# Tuning a nanobody against an archaeal RelE/ParE family toxin

A phenylalanine on a β-strand is the landmark of this site, with two helices beside it offering a mix of hydrophobic and charged side chains. The target was an archaeal RelE/ParE family toxin from a type II toxin-antitoxin system, and the binder was a nanobody that met it mostly through CDR3.

Target sequence: MRYKVFLDRKALKNLEDIESDISDSIMNRIIKLKDGFLPDLDIKKLKGYSNHYRLRIGKYRVLFQLQKDHVIIIYAILPRKKAYK

Starting nanobody: EVQLVESGGGLVQPGGSLTLSCAASGFTLSTDNMAWYRQAPGKKRELVAGITYDGSTKYMDSVKGRFTISRDNAKNSVYLQMNSLRAEDTAVYYCATQLPLRGGDFRPRFAMLWGQGTLVTVSS

Modelled complex:
Amino acid sequence: MRYKVFLDRKALKNLEDIESDISDSIMNRIIKLKDGFLPDLDIKKLKGYSNHYRLRIGKYRVLFQLQKDHVIIIYAILPRKKAYK
Amino acid sequence: EVQLVESGGGLVQPGGSLTLSCAASGFTLSTDNMAWYRQAPGKKRELVAGITYDGSTKYMDSVKGRFTISRDNAKNSVYLQMNSLRAEDTAVYYCATQLPLRGGDFRPRFAMLWGQGTLVTVSS
């Protein structure tokens, strides 16, 4: 076990608004964050932030913050266009 | 390759007991909220019991005092002990995961990964 992964309320609401087949696929990839920043996960650090990253899954970006003690907070799950404004 | 597999369903008489098991593979469940849901024919799937990653439990009113959810993190498994079974408990039972919400909330309407289900029939 490498990380404890939590959802913020906004990220949960984002998932609820996504079509179920797509949200299931997103969640299957998100569960792998528990194992760390594995090479098959398309993760990039966001510029201008010390602890913020995005995980790319198709047209969607999972935005997350890496906190102390191996904690990940997923704070948004957005389409590409909304994720970078 | 992540999955949940339920087992332990079967035919039982009213007043009887069953223990359902749910084994996780491809991920570690110790940091997840886990839940049992059930779906009777012609009805919507409903939450039966939930257990948070840190051990807090929640039950639907109709099963309180009869059902007990538990987890064994060393076996990567979750269990549902069902006692004093009634005909209305007849359903397909599903195990499910949730990532925990920040703040420790459990949201019974949200599940992220489901098992295939195991049938429980309570009949004379």
């Amino acid at each position: 076990m490498r990380y404890k992964v939590f959802l913020d309320r906004k990220a949960l609401k984002n998932l609820e608004d996504i079509e179920s087949d797509i949200s299931d696929s997103i969640m299957n990839r998100i569960i792998k964050l528990k194992d760390g920043f594995l090479p098959d996960l398309d993760i990039k650090k966001l510029k201008g932030y010390s602890n913020h990253y995005r995980l790319r899954i198709g047209k969607y970006r999972v935005l997350f913050q890496l906190q102390k003690d191996h904690v990940i907070i997923i704070y948004a799950i957005l389409p590409r266009k909304k994720a970078y404004k | 390759e992540v999955q949940l597999v339920e087992s332990g369903g079967g035919l039982v008489q009213p007043g009887g007991s069953l223990t359902l098991s749910c084994a996780a593979s491809g991920f570690t469940l110790s940091t997840d909220n886990m839940a049992w849901y059930r779906q009777a024919p012609g009805k919507k799937r409903e939450l039966v019991a939930g257990i948070t990653y840190d051990g807090s439990t929640k039950y639907m009113d109709s099963v309180k005092g009869r059902f007990t959810i538990s987890r064994d993190n060393a076996k990567n498994s979750v269990y549902l002990q069902m006692n004093s079974l009634r005909a209305e408990d007849t359903a397909v039972y599903y195990c499910a995961t949730q990532l925990p919400l920040r703040g420790g909330d459990f949201r019974p309407r949200f599940a992220m990964l489901w098992g295939q289900g195991t049938l429980v029939t309570v009949s004379s």

All structures and outcomes here came from computation, not experiment. Numbering runs sequentially along each chain, with no antibody scheme. Residues are the nanobody's unless marked as the target's, and "the parent" means the best design so far.

## Trial 1: Arg102Gly

Arg102, in CDR3, paired its backbone with target Leu7, formed a salt bridge with target Asp8 and touched target Ile73. With glycine there, predicted binding dropped. No reliable pose emerged; glycine may have cost both side-chain contacts and loop stiffness.

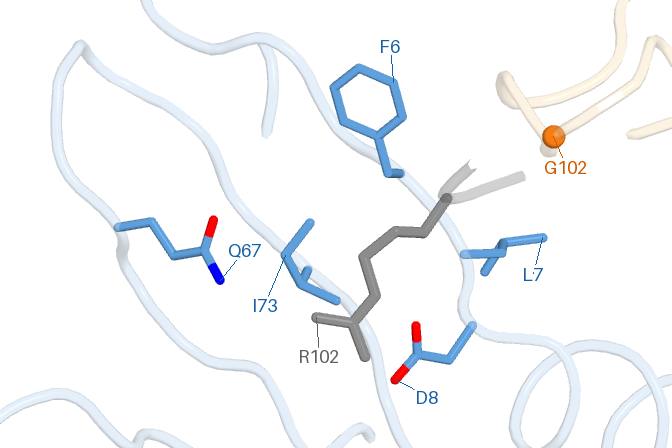
Arg102Gly laid onto the parent's pose, with the old side chain gray, the new residue orange and target residues, including Leu7, Asp8 and Ile73, blue. The close-ups each come from a single predicted structure, whose polar contacts are dashed; the discussion ignores those that don't recur across predictions.

## Trial 2: Pro100Asp, Arg102Pro, Met112Glu

In CDR3, Pro100 touched target Phe6 and, like Arg102, paired with the backbone of target Leu7, while Met112 lay against target Met27. According to the model, these swaps left binding about the same, so the parent stayed.

In a shifted pose, Asp100 and Glu112 formed salt bridges with target Lys4 and Lys34, respectively. These perhaps offset the backbone bond and salt bridge lost at 102.

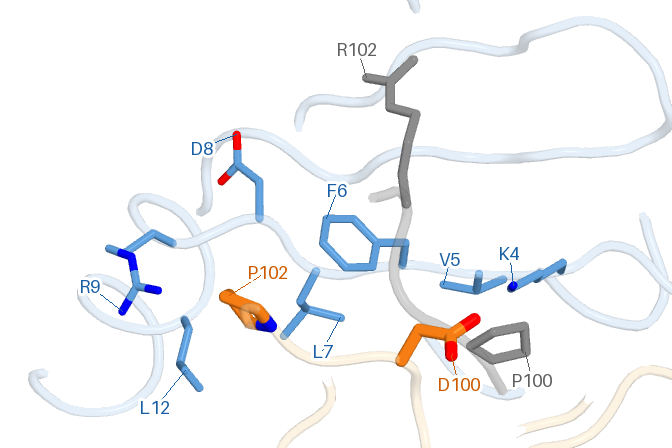
Arg102Pro and Pro100Asp near target Lys4, Phe6 and Asp8, with the parent laid onto the new pose.

## Trial 3: Thr28Leu, Asp32Glu, Leu113Phe

In CDR1, Thr28 grazed target Lys34 and Asp32 formed a salt bridge with it; CDR3's Leu113 touched target Ile31. Neither parent nor variant was the clearly better predicted binder, and the parent stayed. The pose moved and Glu32 kept the bridge, but neither new hydrophobic residue found a lasting partner.

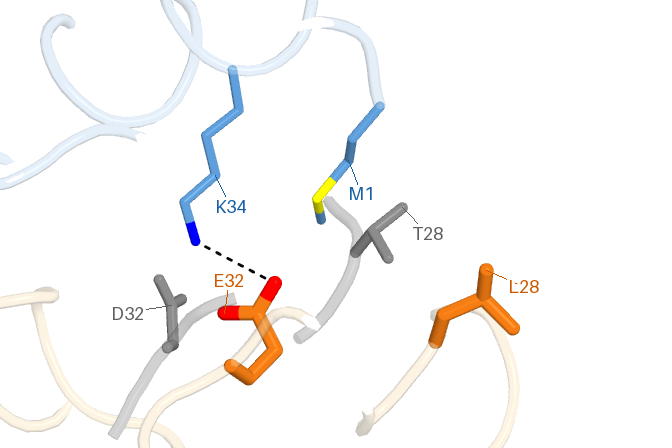
Asp32Glu and Thr28Leu with target Met1 and Lys34.

## Trial 4: Leu99Pro, Pro100Asp, Met112Ile

CDR3's Leu99 sat among target Val5, Leu7 and Met27, with Pro100 on target Phe6 and Met112 on target Met27. Modelled binding fell with these swaps. The pose was uncertain, and this trial could not separate their effects.

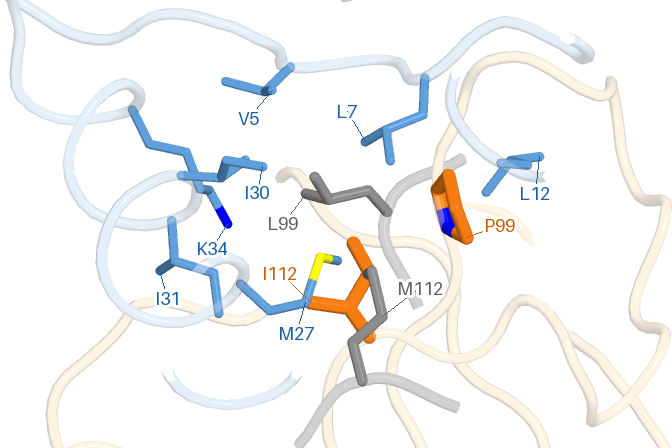
Leu99Pro and Met112Ile near target Val5, Leu7 and Met27.

## Trial 5: Leu99Pro

Here only Leu99 changed, at its hydrophobic contact between the target's strand and helix. The model indicated that proline decreased binding. It gave no dependable pose, but the small ring plausibly filled that space less well in this parent.

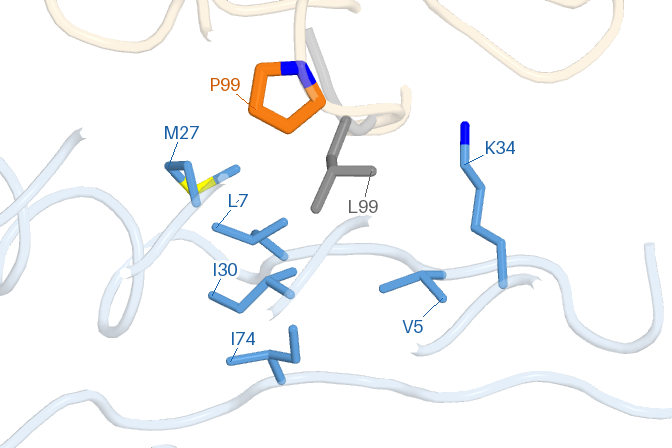
Leu99Pro beside target Val5, Leu7 and Met27.

## Trial 6: Leu99Pro, Arg107Ala, Met112Tyr

Leu99 and Met112 both touched target Met27, while CDR3's Arg107 sat near the like charge of target Arg9. Of parent and variant, the better predicted binder was the variant, which became the new parent.

Pro99 met target Leu7 and Met27, Ala107 met target Leu12, and Tyr112 took over target Ile31 from Leu113. Phe110 also reached target Glu16 and Met27. Charge relief and repacking may have accommodated the proline, though no single swap could be credited.

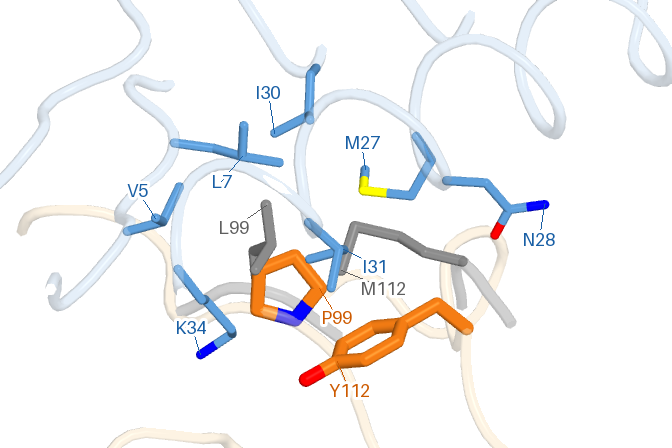
Leu99Pro and Met112Tyr near target Leu7, Met27 and Ile31.

## Trial 7: Pro100Met, Arg102Tyr, Phe110Arg

Pro100 and Arg102 held the target's strand, and CDR3's Phe110 lay among target Leu12, Leu15, Glu16 and Met27. Predicted binding dropped sharply. No trustworthy pose remained, but a charge in Phe110's largely hydrophobic niche was one plausible cause.

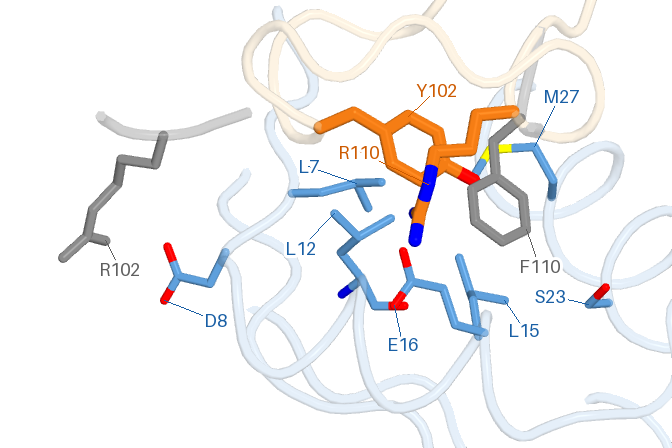
Arg102Tyr and Phe110Arg laid onto the parent's pose, near target Asp8, Leu12 and Met27.

## Trial 8: Arg102Asn

Arg102 still contacted target Leu7, Asp8 and Ile73. According to the model, asparagine decreased binding. The pose was unresolved; the shorter, neutral side chain perhaps could not reach the same partners.

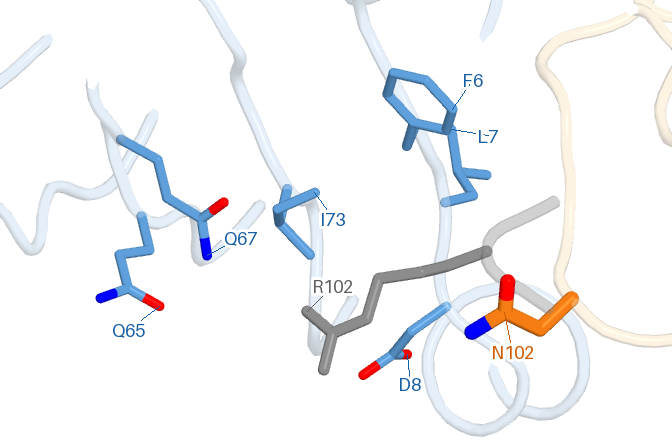
Arg102Asn near target Leu7, Asp8 and Ile73.

## Trial 9: Asp32Phe, Leu101Trp, Phe110Ile

Asp32 paired with target Lys34, CDR3's Leu101 touched target Leu7 and Leu12, and Phe110 spanned the target's helices. The parent was by far the better predicted binder. The variant could not be placed reliably, leaving the lost charge, tryptophan's bulk and the missing ring at 110 all as suspects.

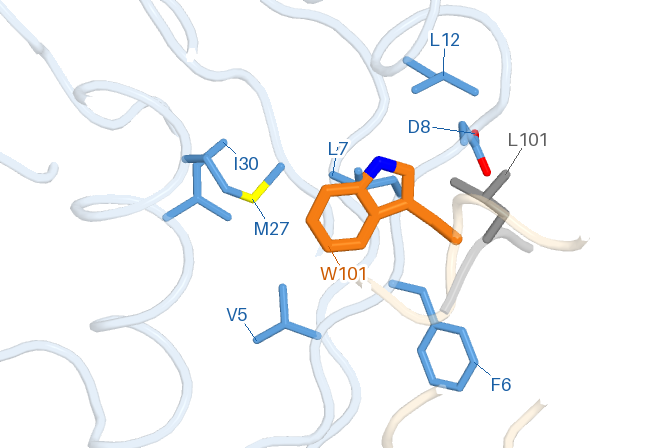
Leu101Trp laid onto the parent's pose, near target Leu7, Leu12 and Met27.

## Trial 10: Leu101Ile

Leu101, against target Leu7 and Leu12, was exchanged for its isomer. Predicted binding rose greatly, and the swap was carried forward.

Ile101 touched target Arg9 and Leu12, Asp105 gained a salt bridge to target Arg9, and Phe110 reached target Ser23, although Pro99 left target Leu7. Branching closer to the backbone may have seated the whole loop better.

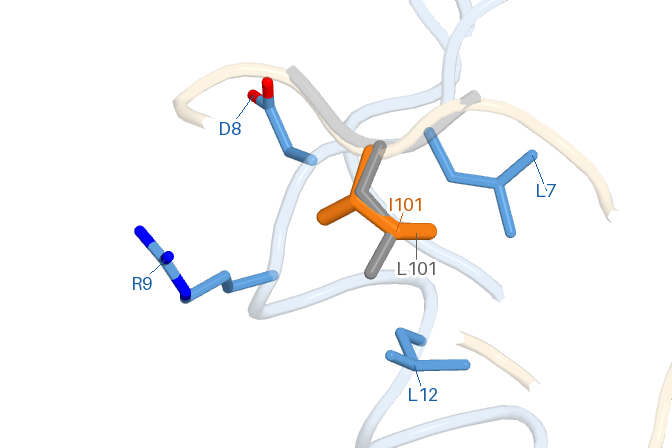
Leu101Ile with target Leu7, Arg9 and Leu12.

## Trial 11: Tyr112Met

Tyr112 rested on target Ile31 and hydrogen-bonded to target Lys34. In the model, restoring methionine decreased binding. Met112 touched target Met27, Ile30 and Ile31 and made a backbone hydrogen bond with target Asn28, so the contacts did not readily explain the drop. Tyrosine's rigid ring and hydroxyl perhaps fitted better.

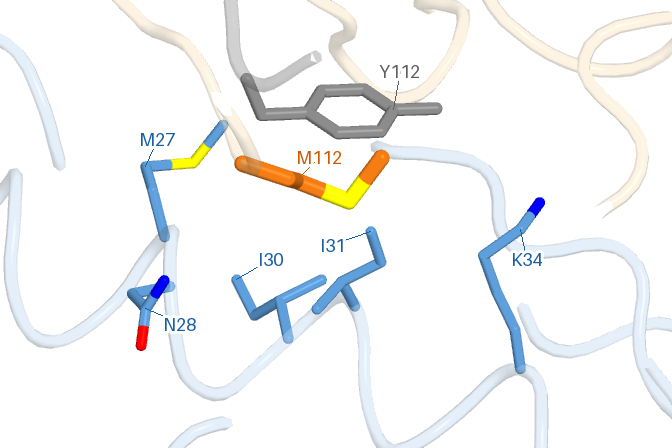
Tyr112Met near target Met27, Ile31 and Lys34.

## Trial 12: Pro100Ile, Gly103Asp, Ala107Tyr

Pro100 touched target Phe6, CDR3's Gly103 brushed target Arg9, and Ala107 touched target Leu12. Of the two designs, the parent was the better predicted binder.

Ile100 and Tyr107 kept the old contacts, Tyr107 added a hydrogen bond to target Glu16, and Asp103 formed a salt bridge with target Arg9. These gains left the result unexplained, though the larger residues may have strained the loop.

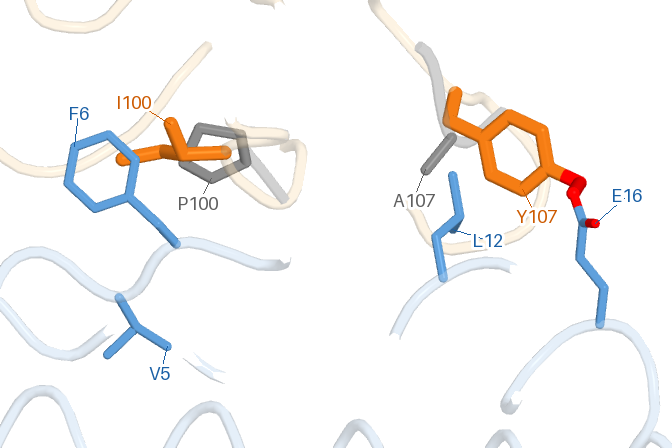
Pro100Ile and Ala107Tyr with target Phe6, Leu12 and Glu16.

## Trial 13: Thr28Tyr, Pro100Leu, Ala107Trp

Thr28 skimmed target Met1, while Pro100 and Ala107 lay against target Phe6 and Leu12, respectively. Computed binding fell steeply.

Tyr28 met target Arg2, Leu100 added target Lys4, and Trp107 stayed on target Leu12. However, the pose shifted and the salt bridges to target Asp8 and Arg9 broke, possibly because the added bulk displaced the loop.

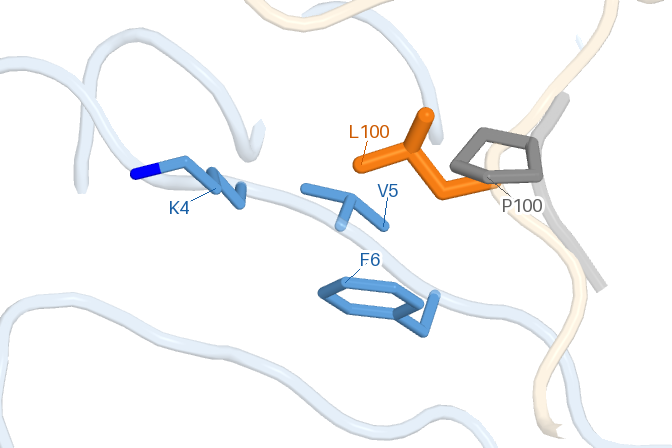
Pro100Leu beside target Lys4, Val5 and Phe6.

## Trial 14: Phe110Met

Phe110 nestled among target Leu12, Leu15, Glu16, Ser23 and Met27. According to the model, methionine greatly decreased binding. Met110 kept target Leu12 and Met27 and gained target Leu7, but lost the rest. A flexible chain probably could not span the helices as the broad ring had.

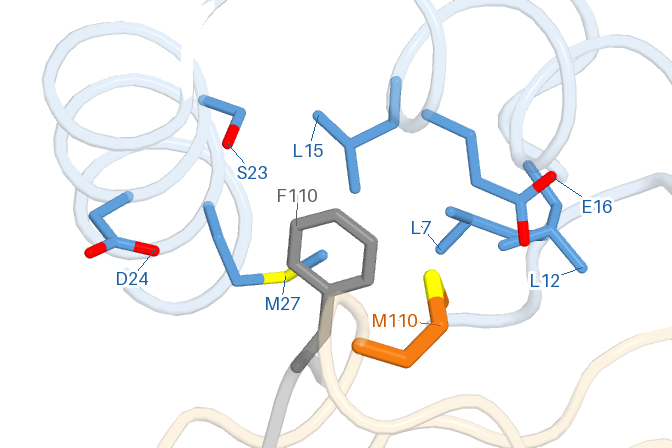
Phe110Met among target Leu12, Leu15, Glu16, Ser23 and Met27.

## Trial 15: Arg109Asn

CDR3's Arg109 made only glancing contact with target Glu16, Ser20 and Ser23. The better predicted binder of the pair was the parent. Asn109 found no stable partner, and Phe110 lost target Ser23. Arginine's reach and charge may have suited this acidic surface even without close contact.

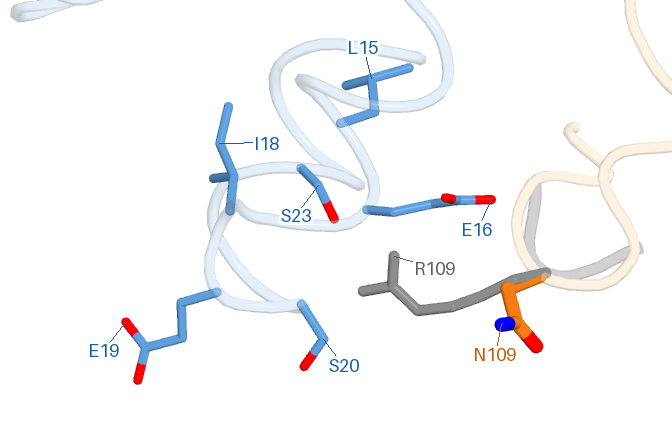
Arg109Asn near target Glu16, Ser20 and Ser23.

## Trial 16: Pro100Leu

Pro100 touched target Phe6 and paired with the backbone of target Leu7. With leucine there, predicted binding rose, and this variant became the parent.

Leu100 kept the backbone bond and covered target Lys4, Val5 and Phe6, while CDR2's Tyr53 gained target Lys4. Broader packing apparently outweighed the loss of Arg102's salt bridge to target Asp8. In trial 13, the accompanying swaps had masked this benefit.

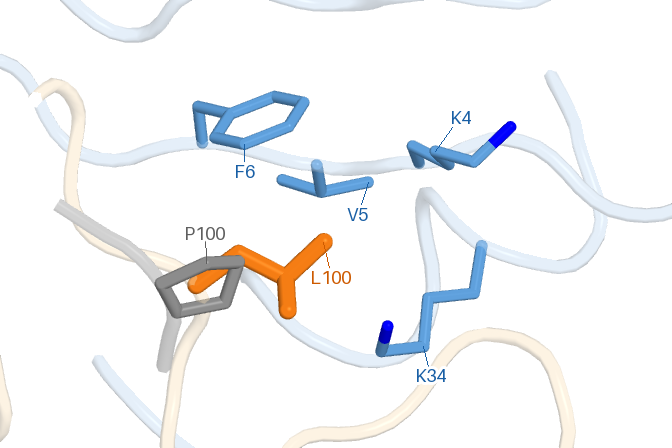
Pro100Leu with target Lys4, Val5, Phe6 and Lys34.

## Trial 17: Arg109Tyr

Arg109 now hydrogen-bonded to the backbone of target Ser20 and formed a salt bridge with target Asp24. The model showed tyrosine strongly decreasing binding. Tyr109 made no persistent contact, and Tyr53, Pro99 and Phe110 each lost some packing, again suggesting a need for a long, positive side chain.

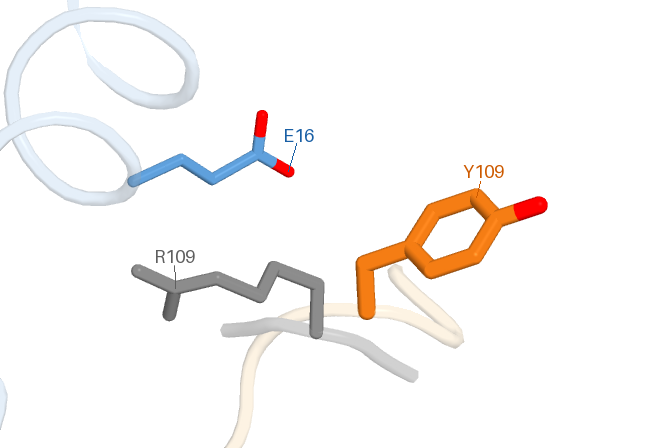
Arg109Tyr near target Glu16, with the parent laid onto the new pose.

## Trial 18: Ile101Asn, Arg102Ser, Ala107Gly

Ile101 now lay loosely by target Phe6, Leu7, Arg9 and Leu12. Arg102 contacted target Leu7, Asp8 and Ile73, and Ala107 touched target Leu12. Of the two designs, the parent was much the better predicted binder. No convincing pose emerged; reduced packing and a floppier loop were plausible causes.

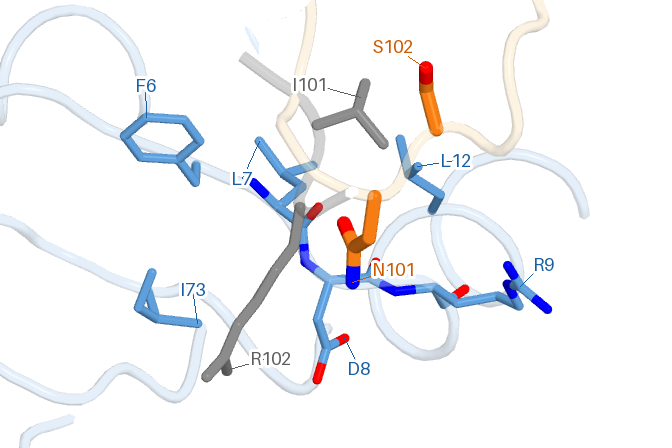
Ile101Asn and Arg102Ser near target Leu7, Asp8, Leu12 and Ile73.

## The final design and what the target wants

The best design came from trial 16 and was predicted to bind far better than the start, with a confidently modelled interface. It carried Leu99Pro, Pro100Leu, Leu101Ile, Arg107Ala and Met112Tyr.

Final nanobody: EVQLVESGGGLVQPGGSLTLSCAASGFTLSTDNMAWYRQAPGKKRELVAGITYDGSTKYMDSVKGRFTISRDNAKNSVYLQMNSLRAEDTAVYYCATQPLIRGGDFAPRFAYLWGQGTLVTVSS

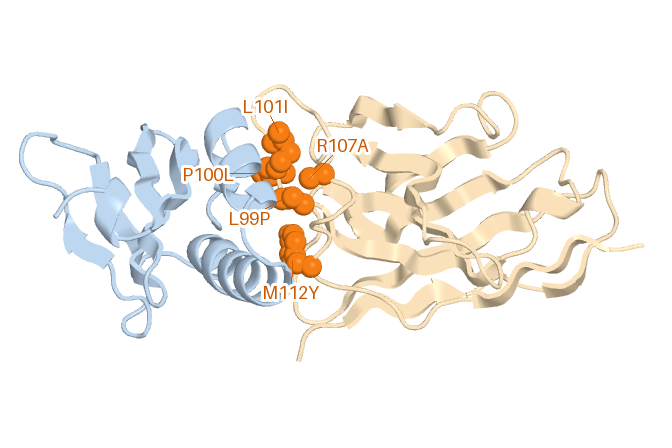
The whole final complex, with the target pale blue, the nanobody pale orange and side chains that differ from the start as orange spheres.

The predictions favored a CDR3 that paired its backbone with target Leu7 through positions 100 and 102. They preferred leucine at 100 over target Phe6, β-branched isoleucine at 101 and a long arginine at 102. On the helices, they favored aromatic rings at 110 and 112, covering target Leu12, Leu15, Met27 and Ile31. Complementary charges lined the rim: Asp32 with target Arg2 and Lys34, Asp105 with target Arg9, and Arg109 with target Asp24.

The predictions argued against replacing Phe110 or Arg109, or shortening Arg102 on its own. Alanine looked preferable to a bulky ring at 107, although that position was never changed alone, and proline at 99 appeared in a gain only alongside the swaps at 107 and 112.